# A minibinder for a Streptomyces RelE family toxin

The surface we are looking at combined an arginine-bearing loop, a stretch of sheet with an exposed tryptophan, and an acidic strand running into the end of the chain. It belongs to our target, a RelE family toxin from a Streptomyces type II toxin-antitoxin system, and a 67-residue minibinder covered it.

Target sequence: MASTPRFTTTAQSALHALSPDVLQRYWTEIQSIAADPYGKGRPLRGIEDPYDRVLSFGDGWIRYSVRPLEEPEVLITDLDWYTL

Starting binder: MIEYIINVVESPDSPNDTGPAIMIQFTMLIPDGADLEEVREEILRRAKAEYPGEEFMVFLRRLREVN

Here is the predicted structure of the unmutated complex.
Amino acid sequence: MASTPRFTTTAQSALHALSPDVLQRYWTEIQSIAADPYGKGRPLRGIEDPYDRVLSFGDGWIRYSVRPLEEPEVLITDLDWYTL
Amino acid sequence: MIEYIINVVESPDSPNDTGPAIMIQFTMLIPDGADLEEVREEILRRAKAEYPGEEFMVFLRRLREVN
Repeated sequence: MASTPRFTTTAQSALHALSPDVLQRYWTEIQSIAADPYGKGRPLRGIEDPYDRVLSFGDGWIRYSVRPLEEPEVLITDLDWYTL
Repeated sequence: MIEYIINVVESPDSPNDTGPAIMIQFTMLIPDGADLEEVREEILRRAKAEYPGEEFMVFLRRLREVN
């Protein structure tokens, strides 16, 4: 289990743009990343760092990095939600 | 013209979801009057052509107006 995730300025701005219902979904997904930071999501094709990862879920995605410390650190770097 | 960041992200419904995920990011200038759904569909078509058998979602993020 990782420490409490941190957020870049980009990710914070993206979160603040979400409606309350969507934000609640993102909080659930972020907690799932923190609970299993190496097992959740996938590394990115063409990126050598296997700790730069993405979790896709239905209409959205979360990009994050994991620092592989004794207690892993998760940094949420960006996210977006599909809108019409 | 409006500048957008485009993210093309492999869908969780993609049949090849056990390896590294495909995520492609680029910028694009889109005319003010353009139909964004048509732009999204064209980007999606190109992604499917390059990576047959994969499923994607296309996300557009508005950055700034460019004159």

All the structures here were computed, and every effect on binding was judged from those models rather than measured.

At the start, a long binder loop followed the target's Arg42 to Arg45. The binder's first two strands rested against the target's Trp61, and its third strand met the region from Asp78 to Tyr82. A script chose the mutations, and each variant was compared with the best design up to that point, which we will call the parent. Mutations always refer to the binder.

## The long loop and the acidic strand

We began with D17E, in the long loop, where the binder's Asp17 had a backbone hydrogen bond with the target's Arg42. Introduced into this binder, D17E was a neutral change for predicted binding, and the parent stayed. The longer glutamate only grazed Arg42, which suggests that this particular bond mattered little.

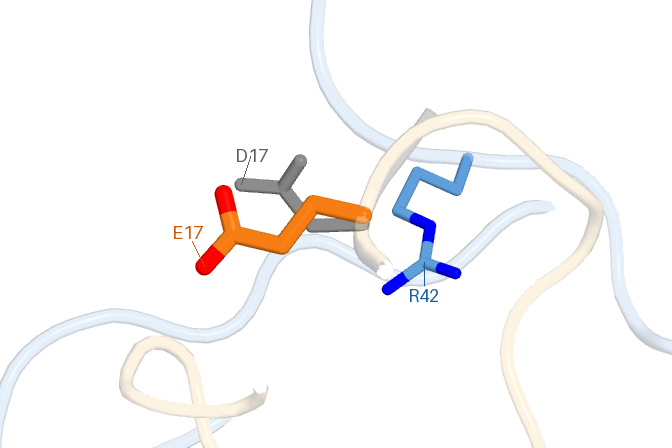
D17E beside the target's Arg42, with the old side chain in gray, the new one in orange and target residues in blue. Here and below, any dashes link polar atoms that lie close in one sampled model; the text counts only contacts that most of the models share.

Further along the loop came A21W. The binder's Ala21 lay against the target's Arg42 and made backbone-to-backbone hydrogen bonds with Pro43 and Arg45. The computed verdict was that binding worsened. Tryptophan kept those bonds and reached the target's Ser56, but Arg42 lost its salt bridge to the binder's Glu10 and its hydrogen bonds to Gly19 and Pro20. The big ring probably disturbed the arrangement around that arginine.

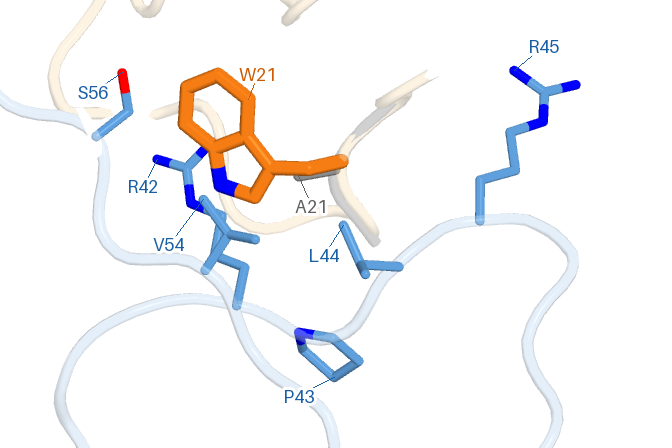
A21W with the target's Arg42 to Arg45, Val54 and Ser56.

Then we had T18V with R61M. The binder's Thr18 only brushed the target's Arg42, whereas Arg61, on the third strand, formed salt bridges with the target's Asp78 and Asp80 and a hydrogen bond to the backbone of Leu79. Predicted affinity stood far below the parent's. The model could not place this variant reliably, leaving no contacts to read. Losing a positive charge opposite the aspartates was a plausible cause, though the valine may have contributed.

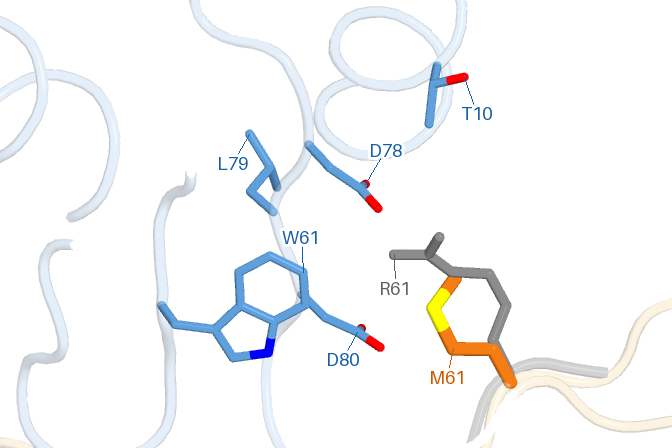
R61M laid onto the parent's pose, with the target's Thr10, Trp61 and Asp78 to Asp80.

Another variant paired P12H with R61N. The binder's Pro12 sat in a loop against the target's Ser56 and Phe57, and Arg61 faced the aspartates. Incorporating both was predicted to reduce affinity sharply. Histidine kept proline's partners, but asparagine managed only a hydrogen bond to Asp80, and the binder's Phe59 came away from the target's Asp59 and Gly60. A short, neutral amide cannot make salt bridges, which again cast suspicion on position 61 without clearing the histidine.

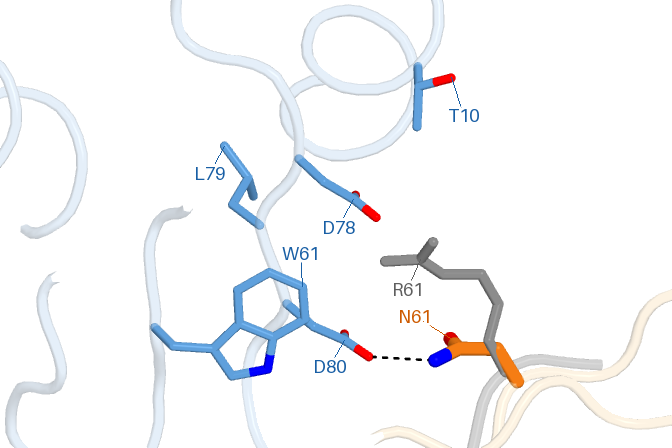
R61N with the target's Thr10, Trp61 and Asp78 to Asp80.

Back in the long loop, D17W and A21G replaced the aspartate bonded to the target's Arg42 and the alanine paired with Pro43 and Arg45. Under these mutations, modelled affinity went down steeply, and no dependable complex emerged. A bulky ring and a flexible glycine might together have unsettled the loop, but this variant alone could not separate their effects.

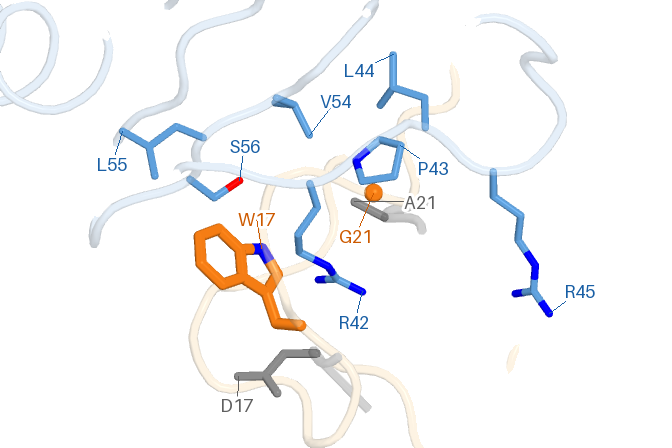
A21G and D17W laid onto the parent's pose, with the target's Arg42 to Arg45 and Val54 to Ser56.

Next came G19Y with E37Y. The binder's Gly19 had a backbone hydrogen bond with the target's Arg42, while Glu37, on the helix, made only glancing contact with Tyr82 and Leu84. The pair was a setback for predicted binding. Tyr19 settled against the target's Pro43 but gave up the bond to Arg42, and Tyr37 found no consistent partner. Although the binder's Pro20 gained packing on Pro43 and Leu44, that may have been a poor exchange for the hydrogen bond.

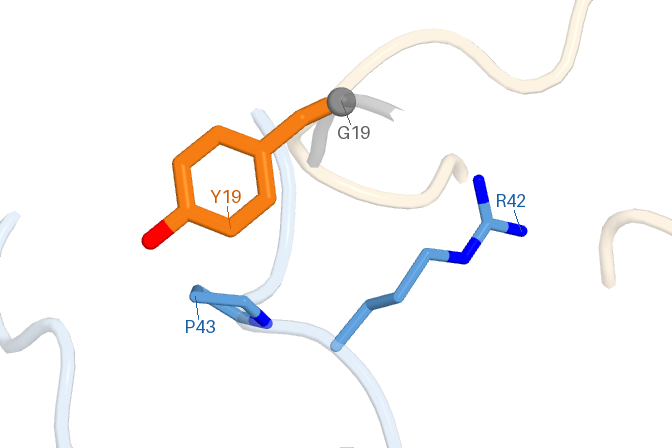
G19Y beside the target's Arg42 and Pro43.

Now consider A21G by itself, which removed just the methyl group resting on the target's Arg42. Binding, in the model, worsened. The backbone pairing with Pro43 and Arg45 survived, but the packing on Arg42 went, as did that arginine's bond to the binder's Asp17. With tryptophan also unfavorable, alanine seemed to offer some packing and rigidity without crowding. This loss was smaller than that of D17W with A21G, so Trp17 had probably added damage of its own.

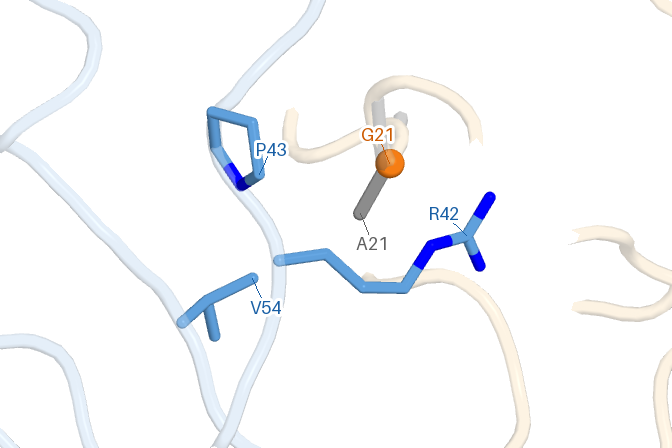
A21G with the target's Arg42, Pro43 and Val54.

I22W and R61I then changed both regions at once. The binder's Ile22 had leaned on the target's Arg45, and Arg61 had bridged Asp78 and Asp80. Predicted affinity fell far below the parent's, with no trustworthy placement of the binder. Every replacement of Arg61 had now accompanied a large loss. Each came with another mutation, but removal of the charge was the simplest shared explanation.

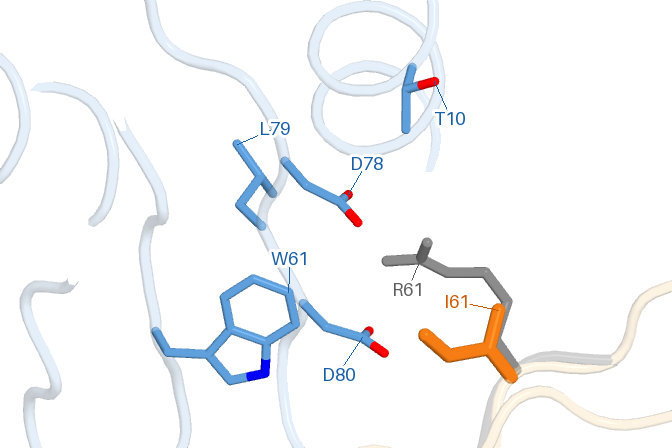
R61I laid onto the parent's pose, with the target's Thr10, Trp61 and Asp78 to Asp80.

## Around the target's Arg45 and Tyr82

Y51F removed the hydroxyl from a binder loop tyrosine that scarcely reached the target's Arg45. Incorporating it was predicted to leave affinity about the same, and it was not kept. The phenylalanine did pack against Arg45, so apparently neither that closer contact nor the hydroxyl counted for much.

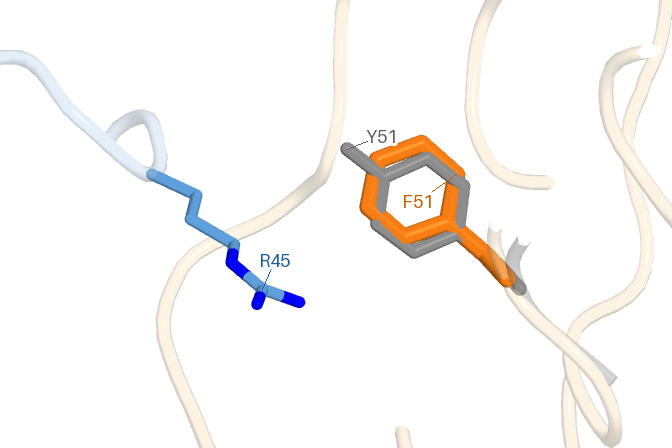
Y51F beside the target's Arg45.

Across the interface we had R40F with M57F. The binder's helical Arg40 rested on the target's Tyr82, and Met57, on the third strand, touched Asp59 and Tyr82. Under this pair, computed affinity went down. The new Phe40 reached Tyr82 and Leu84, but the ring at binder position 57 traded methionine's partners for Gly58, and the binder's Met23 lost touch with the target's Arg63. Rigid rings may have fitted this edge less well than flexible chains, though we cannot tell which was responsible.

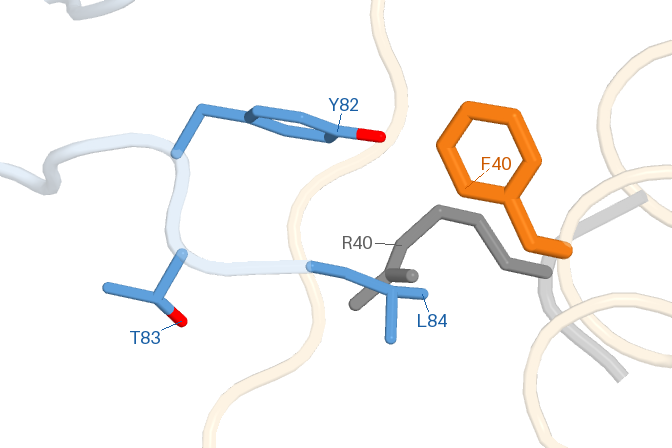
R40F with the target's Tyr82, Thr83 and Leu84.

Then came I5R with I22T. The binder's Ile5, on the first strand, had no lasting contact with the target, and Ile22 lay against Arg45. Introduced together, they were an improvement for predicted binding, and this variant became the parent. Thr22 hydrogen-bonded to the target's Arg45, which also gained a salt bridge from the binder's Glu54, while the binder's Gln25 bonded to Arg63. Polar partners plausibly suited Arg45 better than a hydrocarbon did. Arg5 had no settled partner in this model, but the credit could not be divided between the mutations.

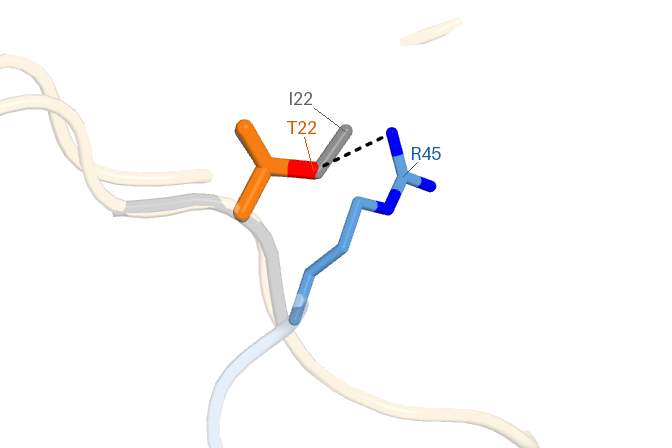
I22T beside the target's Arg45.

## The third strand and its neighbors

F59Y added a hydroxyl to a well-surrounded ring. The binder's Phe59 nestled among the target's Asp59, Gly60, Trp61, Asp80, Trp81 and Tyr82. The computed verdict was improved binding, and F59Y was carried forward. Tyrosine kept most of that packing and hydrogen-bonded to the backbone of the target's Gly58. The binder's Arg5 now formed salt bridges with Asp78 and Asp80, although the bonds from the binder's Glu10 to Ser56 and from Gln25 to Arg63 disappeared. The hydroxyl likely anchored the ring, perhaps reseating the sheet a little.

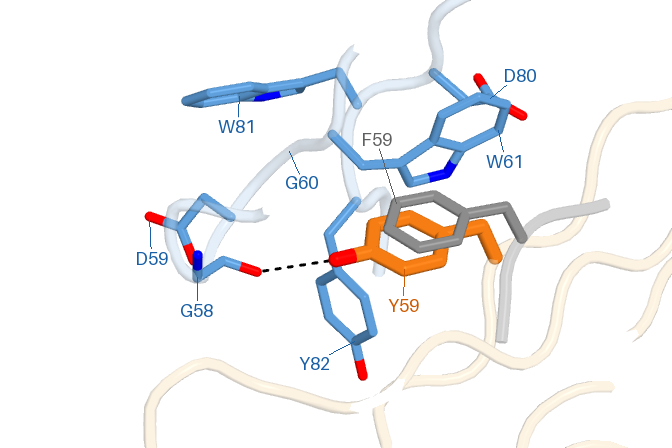
F59Y among the target's Gly58 to Trp61 and Asp80 to Tyr82.

R5K and M57Q followed. The binder's Arg5 held those new salt bridges, and Met57 now lay on the target's Gly58 and Tyr82. Predicted affinity stood below the parent's. Lysine reached Asp78 but not Asp80, and glutamine kept only Tyr82. Arginine's broad guanidinium group can span neighboring carboxylates more readily than lysine's amine, which offered one explanation, though the glutamine could also have cost something.

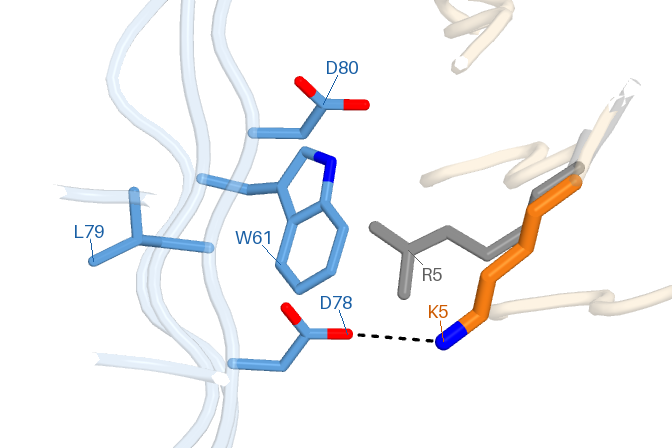
R5K with the target's Trp61 and Asp78 to Asp80.

M57T changed that methionine alone, again starting from its contacts with the target's Gly58 and Tyr82. It was not predicted to alter affinity appreciably, so methionine stayed. Threonine, like glutamine, touched only Tyr82. The Gly58 contact therefore looked dispensable, which made lysine the likelier cause of the previous loss.

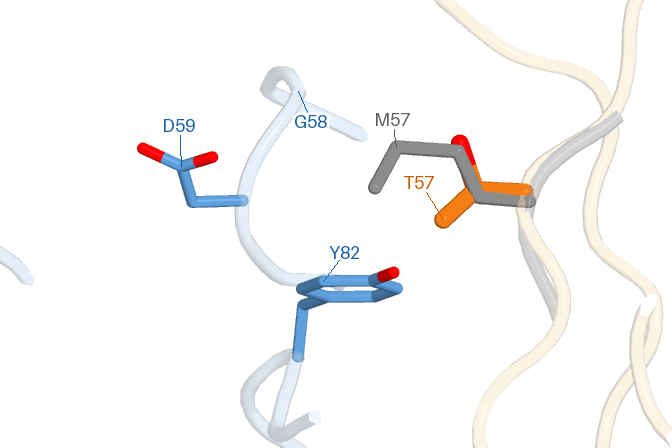
M57T with the target's Gly58, Asp59 and Tyr82.

Next were E54Y and Y59R. The binder's Glu54, in a loop, had its salt bridge to the target's Arg45, and Tyr59 bonded to Gly58 while packing among Trp61, Trp81 and Tyr82. Under these mutations, expected affinity dropped a long way, and the model found no convincing arrangement. The variant removed an ion pair and put a charge where an aromatic ring had fitted, and either could have done the harm.

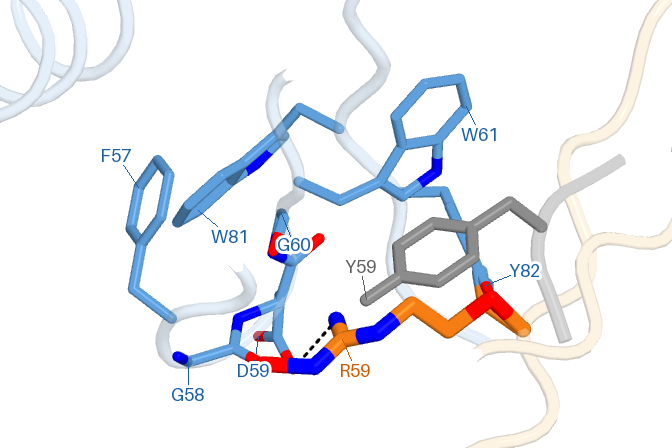
Y59R laid onto the parent's pose, with the target's Phe57 to Trp61, Trp81 and Tyr82.

L60G removed a third-strand side chain that only skimmed the target's Thr83. It was a neutral change for predicted binding and was not retained. The glycine paired backbone to backbone with the target's Tyr82, and the binder's Tyr4, Ile6 and Arg40 picked up Leu84. Meanwhile the binder's Arg40 and Met57 both lost Tyr82. The target's tail seemed to have found another resting place of about equal value.

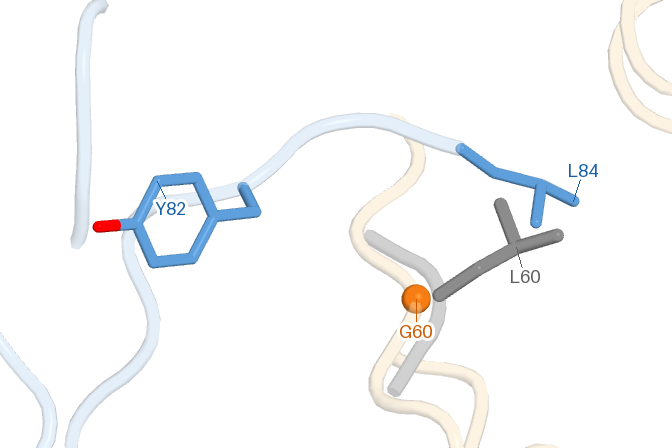
L60G with the target's Tyr82 and Leu84.

## The loop along the target's Arg42

P20R and A21F brought us back to the long loop. The binder's Pro20 had a backbone hydrogen bond with the target's Arg42 and packed on Leu44 and Arg45, while Ala21 lay on Arg42 and paired with Pro43 and Arg45. In the prediction, binding worsened. Arg20 bonded to the backbone of the target's Leu44 and Ile47, and Phe21 reached Val54 and Ser56. However, Arg42 lost its bonds to binder positions 19 and 20, and the binder's Pro12 left Ser56 and Phe57. This resembled A21W and suggested crowding, although losing the proline may also have mattered.

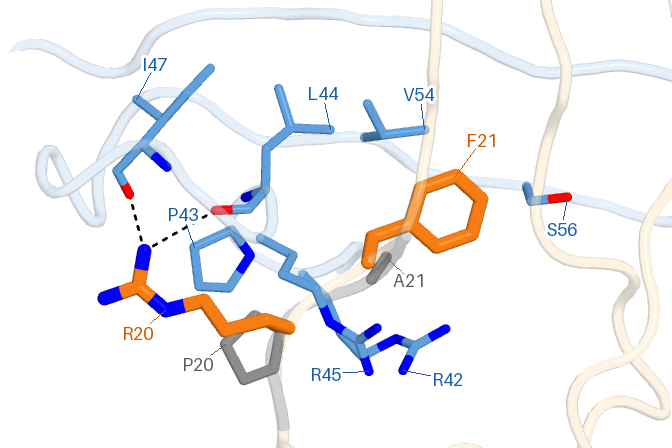
P20R and A21F with the target's Arg42 to Arg45, Ile47, Val54 and Ser56.

D17P, T18D and G19A changed consecutive loop residues. In this parent, Asp17 hardly met the target's Arg42, Thr18 had no regular partner, and Gly19 had a backbone hydrogen bond with Arg42. Predicted affinity stood above the parent's, and all three were kept. Pro17 restored a backbone bond with Arg42, Ala19 preserved glycine's, and Asp18 made no stable contact. Proline and alanine restrict the backbone, so the loop may have been held closer to its bound shape, but no mutation was tested alone.

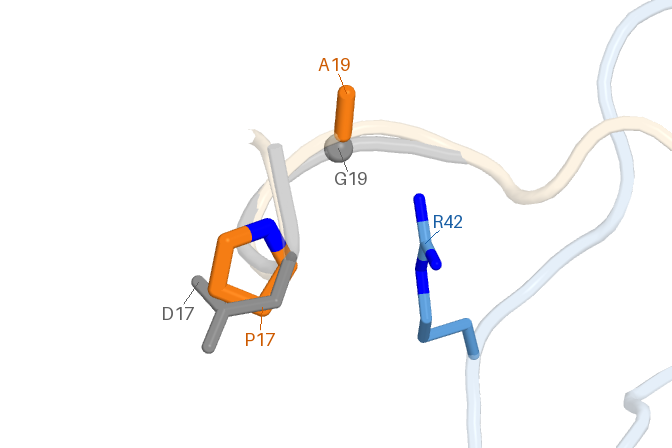
G19A and D17P beside the target's Arg42.

## The whole interface

That last variant was the best overall. It carried I5R, D17P, T18D, G19A, I22T and F59Y, and was predicted to bind far better than the starting design, with a confidently modelled interface.

Final binder: MIEYRINVVESPDSPNPDAPATMIQFTMLIPDGADLEEVREEILRRAKAEYPGEEFMVYLRRLREVN

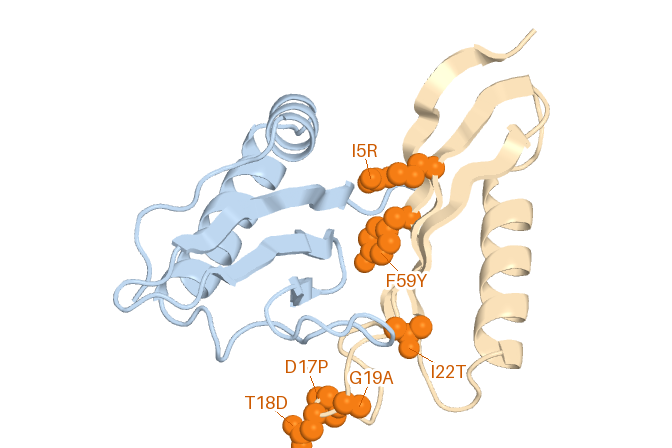
The final complex, with the target in pale blue, the binder in pale orange and the side chains that differ from the start as orange spheres.

So what did this target want? Along its Arg42 to Arg45 loop, the predictions favored a close backbone fit, with the binder's Asn16, Pro17, Ala19 and Pro20 hydrogen-bonding to Arg42 and a small alanine at position 21. The target's arginines suited polar and acidic partners: the binder's Glu10 for Arg42, and Thr22 and Glu54 for Arg45.

At the center, the models favored tyrosine at binder position 59, packing among the target's aromatic residues and bonding to Gly58. The binder's Asn7, Val9 and Met23 helped cover Trp61. Opposite the target's Asp78 and Asp80, they favored arginine at binder positions 5 and 61. In the final model Arg5 made the salt bridges and Arg61 only packed on Asp80, so the evidence for its charge came from the starting design. Binder positions 51, 57 and 60 tolerated some change.

The predictions argued against glycine or a large ring at position 21 and, less directly, against bulky rings at 17 and 19, an uncharged residue at 61, or giving up the ring at 59. Above all, they did not favor extra packing that came at the expense of the hydrogen bonds around the target's Arg42.